Researcher: How does a binder hold on to a helical surface where nonpolar side chains lie among charged and polar ones? It has to cover the former without stripping water from the latter and leaving them unpaired. Here the target is an HPt domain-containing protein from Pseudomonadota, possibly just one domain of it, and the binder is a nanobody.

The target sequence is: MTHPVLDPRLGVECTYGDPVTWREALDLLYDLLPEYADNLSAALKAGDTVRMHSVAHGLSGASSYCGTVAVHASAKQLEALCLYENASALGEAVNTVLHNIGRLMHLRQSGLPAADGDPIY

The starting nanobody is: EVQLLESGGGEVQPGGSLRLSCAASGFTFSTGFSSWYRQAPGKQREWVSTIGFSGSTDYAESVKGRFTISRDNAKNTLYLQMSSLRAEDTAVYYCAKSYNYVYSDDPSGVDYWGQGTLVTVKP

Computed backbone of the complex, before any changes:
């Protein structure tokens, strides 16, 4: 399934219909994304599945109310895979999260859509 | 259009220094991993250094302590400061951008490549 990078209407809905709260939550997530990305890559390099799970769990939570569907979905999948460990599956899952973080960060530079905008894939 | 343009290569004596630059358009270096690779004649392309989303750095053992990767986000430019150069550092140096974490000689995870800049360290 292809998930949107950002679904503004979903984000506003998750913040009880308040576009200002949505935008504040999204801005906070953006501030955290580089650190999440580097922490996941460091955990993968070290083979540290416990750290990987912790970072994925945090990212899943931080992204849950922002309409950042691709990041959230891939973080949840990585979190689940850390429980059932397969080394090659974990590497692929980490790289999917990193790819989605990159796409979301690129979108900010291109201009974020309005709160009533269509999903961006 | 995404472009990476390397510069700063040239000839240098052993023990000398060079600074390579890579200017980017169509994306910014802060949105992923940015790397330098090199390819000596007759050899496979090898990873040299990477700088991450938040500015953390990593280096191949063969260059650790002699090379420094850095990034200027305002100029959207990646740098490689090379010092204590040796004959074995002679290669074409490539700027690379990836959204995947890549820290090995296998370049298959790289999304964008520059055309390269030649560094020659005289014997």
């Amino acid at each position: 399934m292809t998930h949107p990078v950002l679904d503004p209407r979903l984000g506003v809905e998750c913040t009880y219909g308040d576009p200002v709260t949505w935008r504040e939550a999204l801005d906070l997530l953006y501030d955290l994304l580089p650190e999440y990305a580097d922490n996941l890559s460091a955990a993968l390099k070290a083979g540290d599945t416990v750290r990987m799970h912790s970072v994925a769990h945090g990212l899943s939570g931080a992204s849950s109310y922002c309409g950042t569907v691709a990041v959230h979905a891939s973080a949840k999948q990585l979190e689940a895979l850390c429980l059932y460990e397969n080394a090659s599956a974990l590497g692929e899952a980490v790289n999917t999260v990193l790819h989605n973080i990159g796409r979301l960060m690129h979108l900010r530079q291109s201009g974020l859509p309005a709160a009533d905008g269509d999903p961006i894939y | 259009e995404v472009q990476l343009l390397e510069s700063g290569g040239g000839e240098v004596q052993p023990g000398g220094s060079l600074r390579l630059s890579c200017a980017a358009s169509g994306f910014t270096f802060s949105t992923g991993f940015s790397s330098w690779y090199r390819q000596a004649p007759g050899k496979q392309r090898e990873w040299v250094s990477t700088i991450g989303f938040s500015g953390s750095t990593d280096y191949a053992e063969s260059v650790k302590g002699r090379f420094t990767i850095s990034r200027d986000n305002a100029k959207n430019t990646l740098y490689l400061q090379m010092s204590s150069l040796r004959a074995e550092d002679t290669a074409v140096y490539y700027c690379a951008k990836s959204y995947n974490y890549v820290y090995s000689d296998d370049p298959s995870g790289v999304d964008y490549w520059g055309q390269g800049t030649l560094v020659t360290v005289k014997p």

Modeller: All structures and outcomes here are computed, not measured, with each substitution's effect inferred from how a model rates the predicted interface. Numbering runs sequentially along each chain, not by an antibody scheme.

At the start, the binder's CDR1 loop meets target S41, L98, M105 and Q109. CDR2 lies across target P34, D38 and their neighbours, and CDR3 reaches target S41, N95 and G102.

Researcher: What happens with F53I and Y99W in the binder?

Modeller: The pair is predicted to be damaging. F53 in CDR2 originally rests against target P34, A37, I101, G102 and M105, with a backbone hydrogen bond to D38, while Y99 in CDR3 touches target G102. The mutant has no reliable placement, and neither substitution can be singled out.

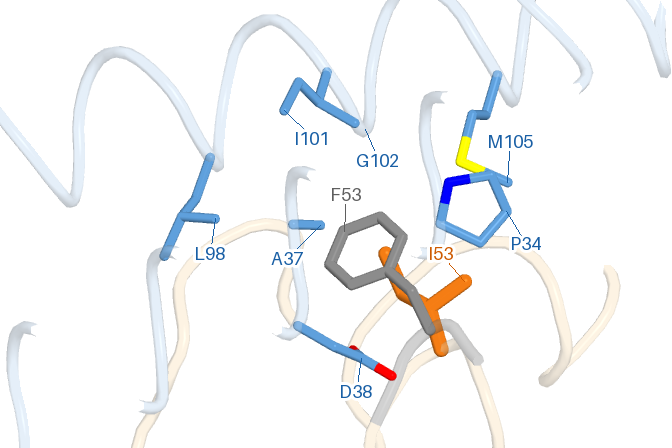
F53I is shown near target P34, A37 and M105, with the old side chain gray, the new one orange and target residues blue. The close-ups each come from a single predicted structure, whose polar contacts are dashed; some don't hold up in repeat predictions, and the text doesn't count them.

Researcher: And F33S with Y99N?

Modeller: Predicted binding is weaker. Binder F33 in CDR1 covers target S41 and L98, and Y99 covers G102. Trading both rings for small polar groups plausibly removes useful packing, though the mutant's position is too uncertain to tell.

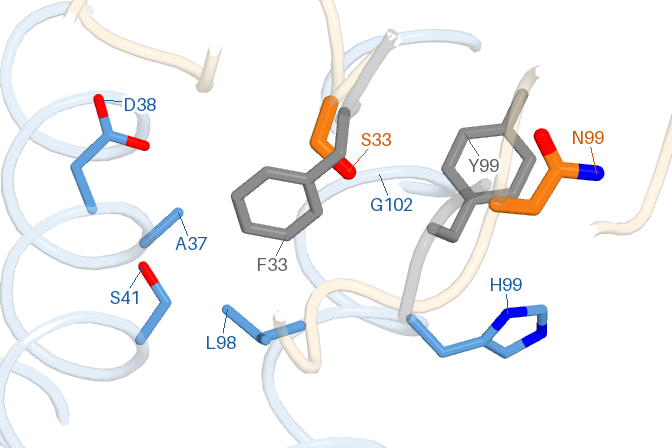
F33S and Y99N are overlaid on the earlier pose, near target S41, L98 and G102.

Researcher: What does N100V do in CDR3?

Modeller: It is predicted to be tolerated, with little change, so the starting design remains the running best. Valine lies against target N95 as asparagine does, suggesting that this contact does not need the binder's amide.

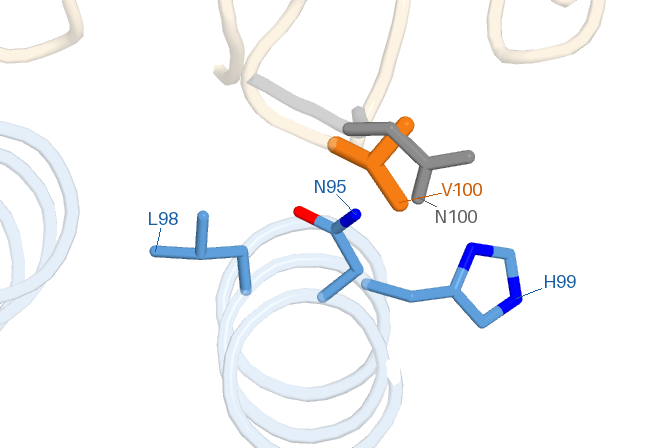
N100V is shown beside target N95, L98 and H99.

Researcher: How about F53N?

Modeller: That gives a predicted loss. The model no longer settles on a binding arrangement. A short polar amide is probably a poor replacement for a ring lying on a largely nonpolar patch.

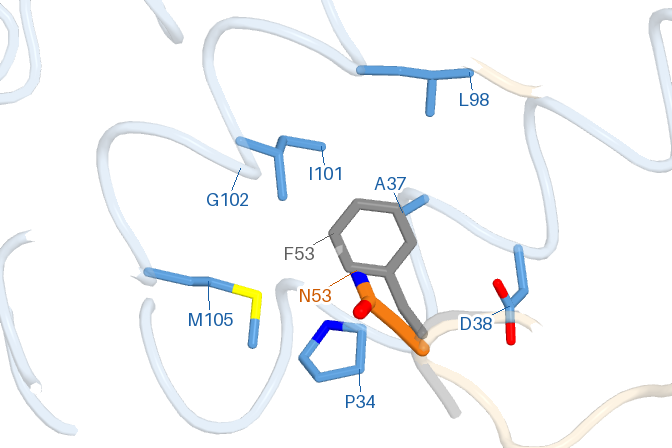
F53N is overlaid on the earlier pose, near target P34, A37 and I101.

Researcher: Suppose F53I comes with S56G.

Modeller: This mutant is predicted to bind more weakly. Besides the ring, it gives up the binder's S56 hydroxyl, which hydrogen-bonds to target D38. Either could matter, and the new contacts cannot be read with confidence.

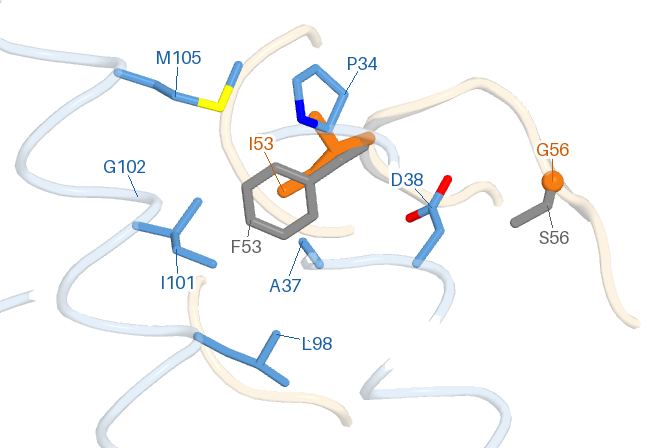
F53I and S56G are shown with target P34, A37, D38 and M105.

Researcher: What about F53Q?

Modeller: It is predicted to be damaging, and leaves the docking uncertain. Glutamine reaches further than asparagine, but presumably still offers the wrong chemistry to target P34, A37 and I101.

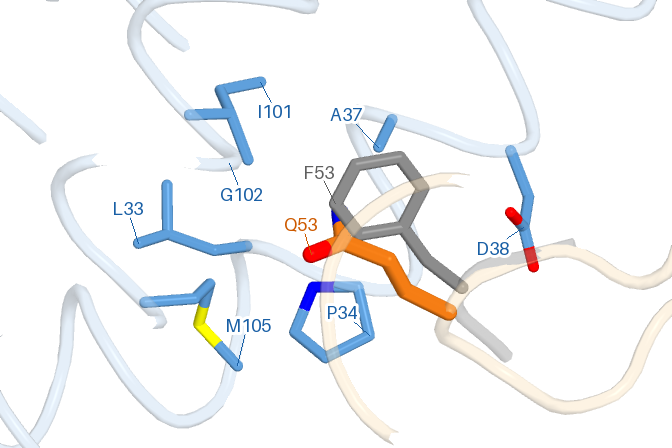
F53Q is shown among target L33, P34, A37 and I101.

Researcher: How do S30V and N100L fare together?

Modeller: They bring a predicted loss. Binder S30 in CDR1 only grazes target M105 and Q109, while N100 touches N95. With no dependable structure for the mutant complex, those modest contacts do not explain the result.

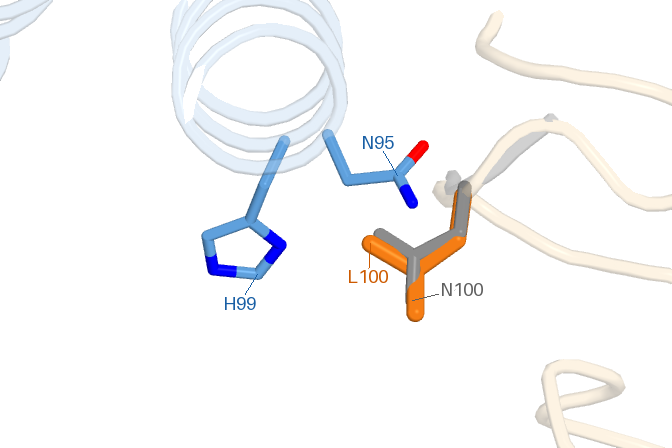
N100L is shown near target N95 and H99.

Researcher: And F53I by itself?

Modeller: Predicted binding is weaker, so the running best is still the start. Isoleucine alone is enough to unsettle the placement seen with phenylalanine. Being nonpolar is apparently insufficient, and branching close to the backbone may fit badly here.

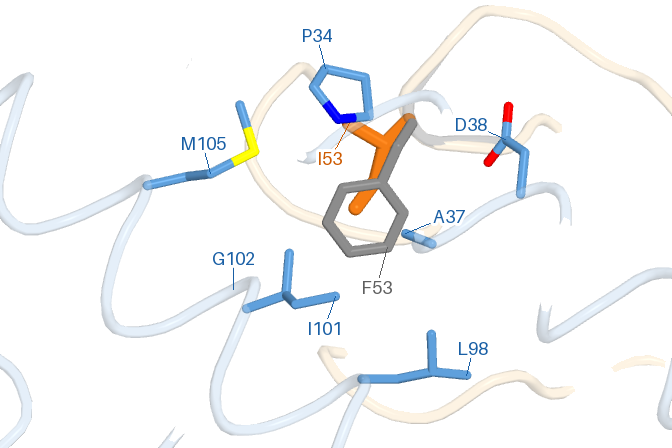
F53I is shown with target P34, A37, I101 and M105.

Researcher: What comes of S54A in CDR2?

Modeller: A predicted gain, and this mutant becomes the running best. Serine touches target P34 and hydrogen-bonds to D38 through both side chain and backbone. Alanine loses the hydroxyl but keeps the backbone bond, and nestles against P34, E35 and D38. Binder G55 and S56 gain backbone bonds to D38, and S56 also packs against it. The loop seems to settle more closely around that carboxylate.

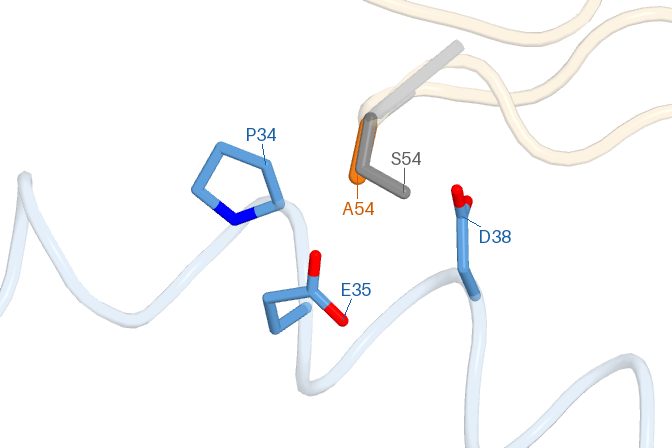
S54A is shown beside target P34, E35 and D38.

Researcher: On that background, what do T28I and N100V do?

Modeller: Together they are predicted to be advantageous, and both carry forward. In CDR1, I28 loses threonine's hydrogen bond to target Q109 but still leans on it, while V100 maintains contact with target N95. The earlier neutrality of N100V hints at T28I, but the background differs, and the contacts show no clear cause.

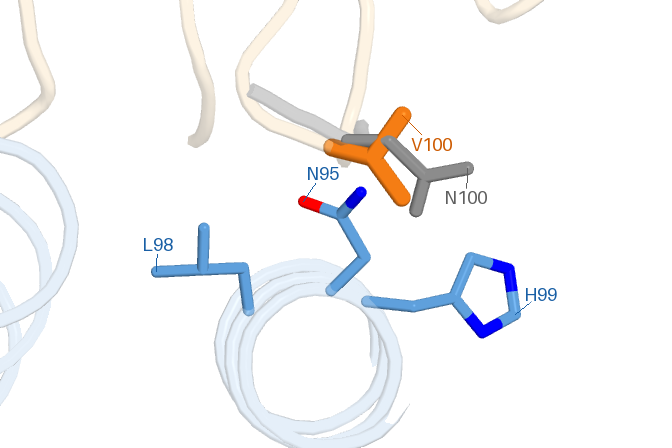
N100V is shown with target N95, L98 and H99.

Researcher: What about G32F in CDR1?

Modeller: The predicted loss is large. Neither glycine nor phenylalanine makes a steady target contact here, so contacts do not explain it. The ring may disturb the loop without finding a partner in return.

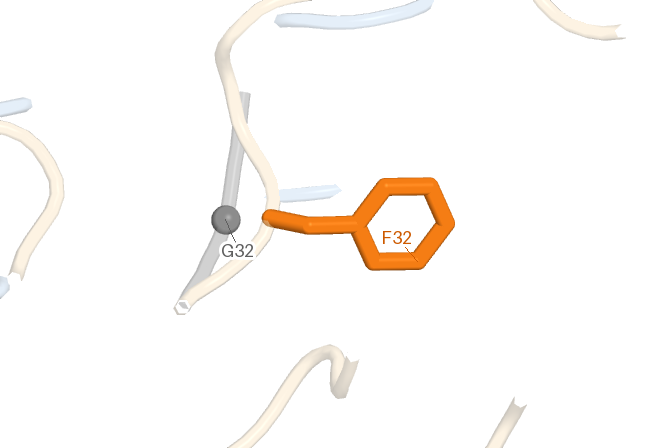
G32F is shown with no target residue close enough to draw.

Researcher: And F53L?

Modeller: Predicted binding is stronger, and L53 joins the running best. Leucine keeps the contacts with target P34 and A37 and the backbone bond to D38, but gives up I101, G102 and M105. Meanwhile, binder F33 gains contact with target A37. Leucine is nonpolar, smaller than phenylalanine and branched further out than isoleucine, so it may let neighbouring residues seat better.

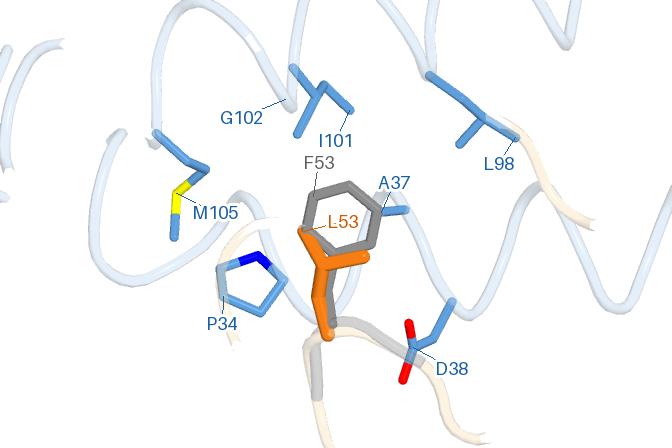
F53L is shown near target P34, A37, D38 and M105.

Researcher: Does S56N change anything?

Modeller: It is predicted to be about neutral, and the running best keeps serine. Asparagine retains the backbone bond and packing with target D38 but lacks serine's side-chain bond, which suggests that bond is dispensable.

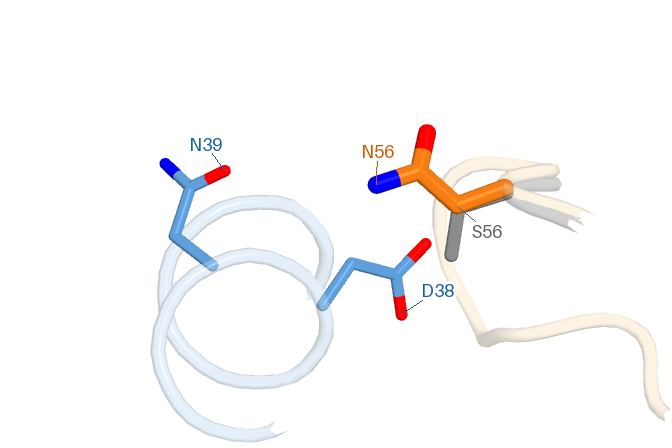
S56N is shown beside target D38 and N39.

Researcher: What if L53F is combined with S56G?

Modeller: Predicted binding is much weaker. F53 recovers target I101, G102 and M105, while binder F33 loses A37. G56 keeps only its backbone bond to target D38. Undoing the leucine gain probably contributes, and glycine's lost packing or extra flexibility may add to it.

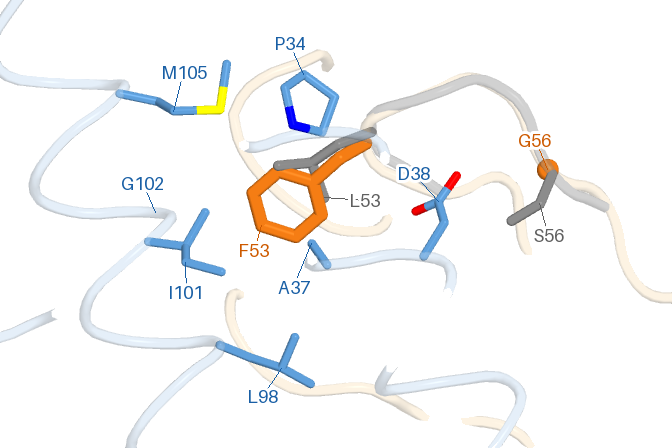
L53F and S56G are shown with target A37, D38, I101 and M105.

Researcher: How about F33Y with A54D?

Modeller: The pair is predicted to be severely damaging, with no trustworthy placement. Binder A54 sits against target E35 and D38, so aspartate would likely be repelled. Tyrosine adds a hydroxyl where F33 fits against target A37, S41 and L98. Their separate effects are unknown.

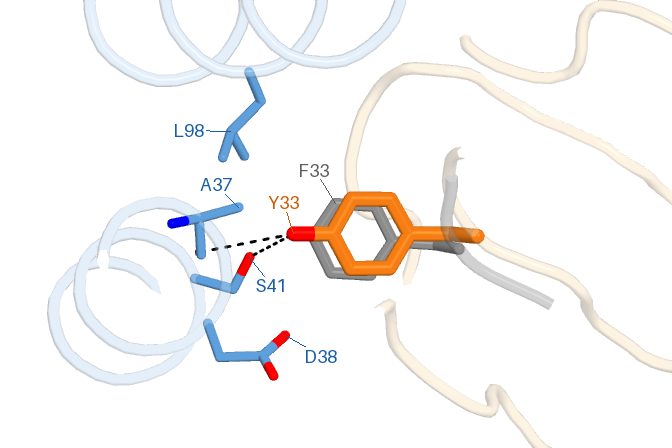
F33Y is shown among target A37, D38, S41 and L98.

Researcher: And T31D together with G32F?

Modeller: This is a predicted gain, and both enter the running best. In CDR1, D31 keeps threonine's contact with target M105 and adds a salt bridge to R108. F32 now lies against target G102 and H106, where glycine had no steady contact. The salt bridge may position the loop so that the ring finds a surface. However, L53 was also absent when G32F was tried alone, so the reversal cannot be assigned to D31.

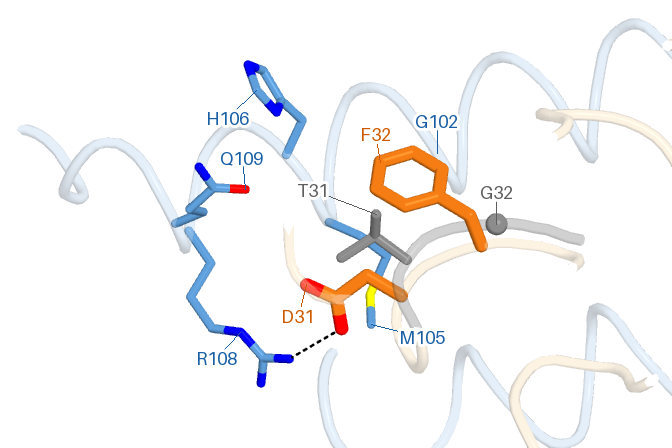
T31D and G32F are shown near target G102, M105, H106 and R108.

Researcher: Which design is best overall?

Modeller: That last mutant, carrying T28I, T31D, G32F, F53L, S54A and N100V. Its predicted binding is far stronger than the start's, and its interface is modelled with confidence.

Its sequence is: EVQLLESGGGEVQPGGSLRLSCAASGFIFSDFFSSWYRQAPGKQREWVSTIGLAGSTDYAESVKGRFTISRDNAKNTLYLQMSSLRAEDTAVYYCAKSYVYVYSDDPSGVDYWGQGTLVTVKP

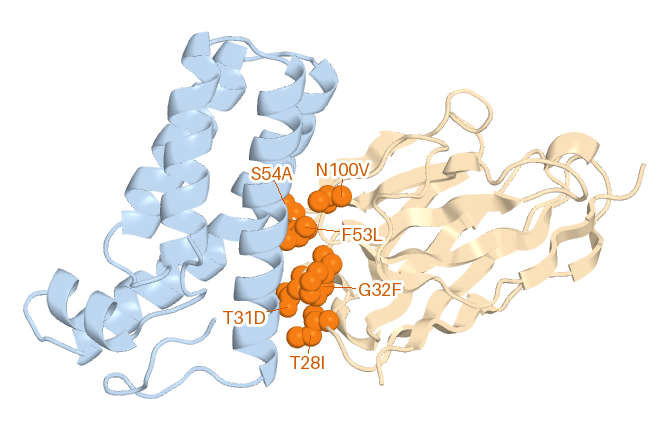
The final complex shows the target in pale blue and the binder in pale orange, with side chains that differ from the start as orange spheres.

Researcher: What does this target want from a binder?

Modeller: The predictions favor a CDR2 whose backbone, from 53 to 56, hydrogen-bonds to target D38, with leucine at 53, alanine at 54 and serine or asparagine at 56. In CDR1, they favor an acidic residue at 31 facing target R108 together with a ring at 32 against G102 and H106. Binder F33 covers target A37, S41 and L98, and I28 meets Q109. Binder D58 pairs with target K45, while Y99, V100, Y101 and Y103 supply CDR3 packing, although several of these are untested.

The predictions argue against amides or isoleucine at 53, and against a ring at 32 with nothing to rest on. Less certainly, since the substitutions came in pairs, they disfavor an acid at 54, glycine at 56 and small polar residues at 33 and 99. At 53, fit appears to matter more than how much of the target a side chain touches.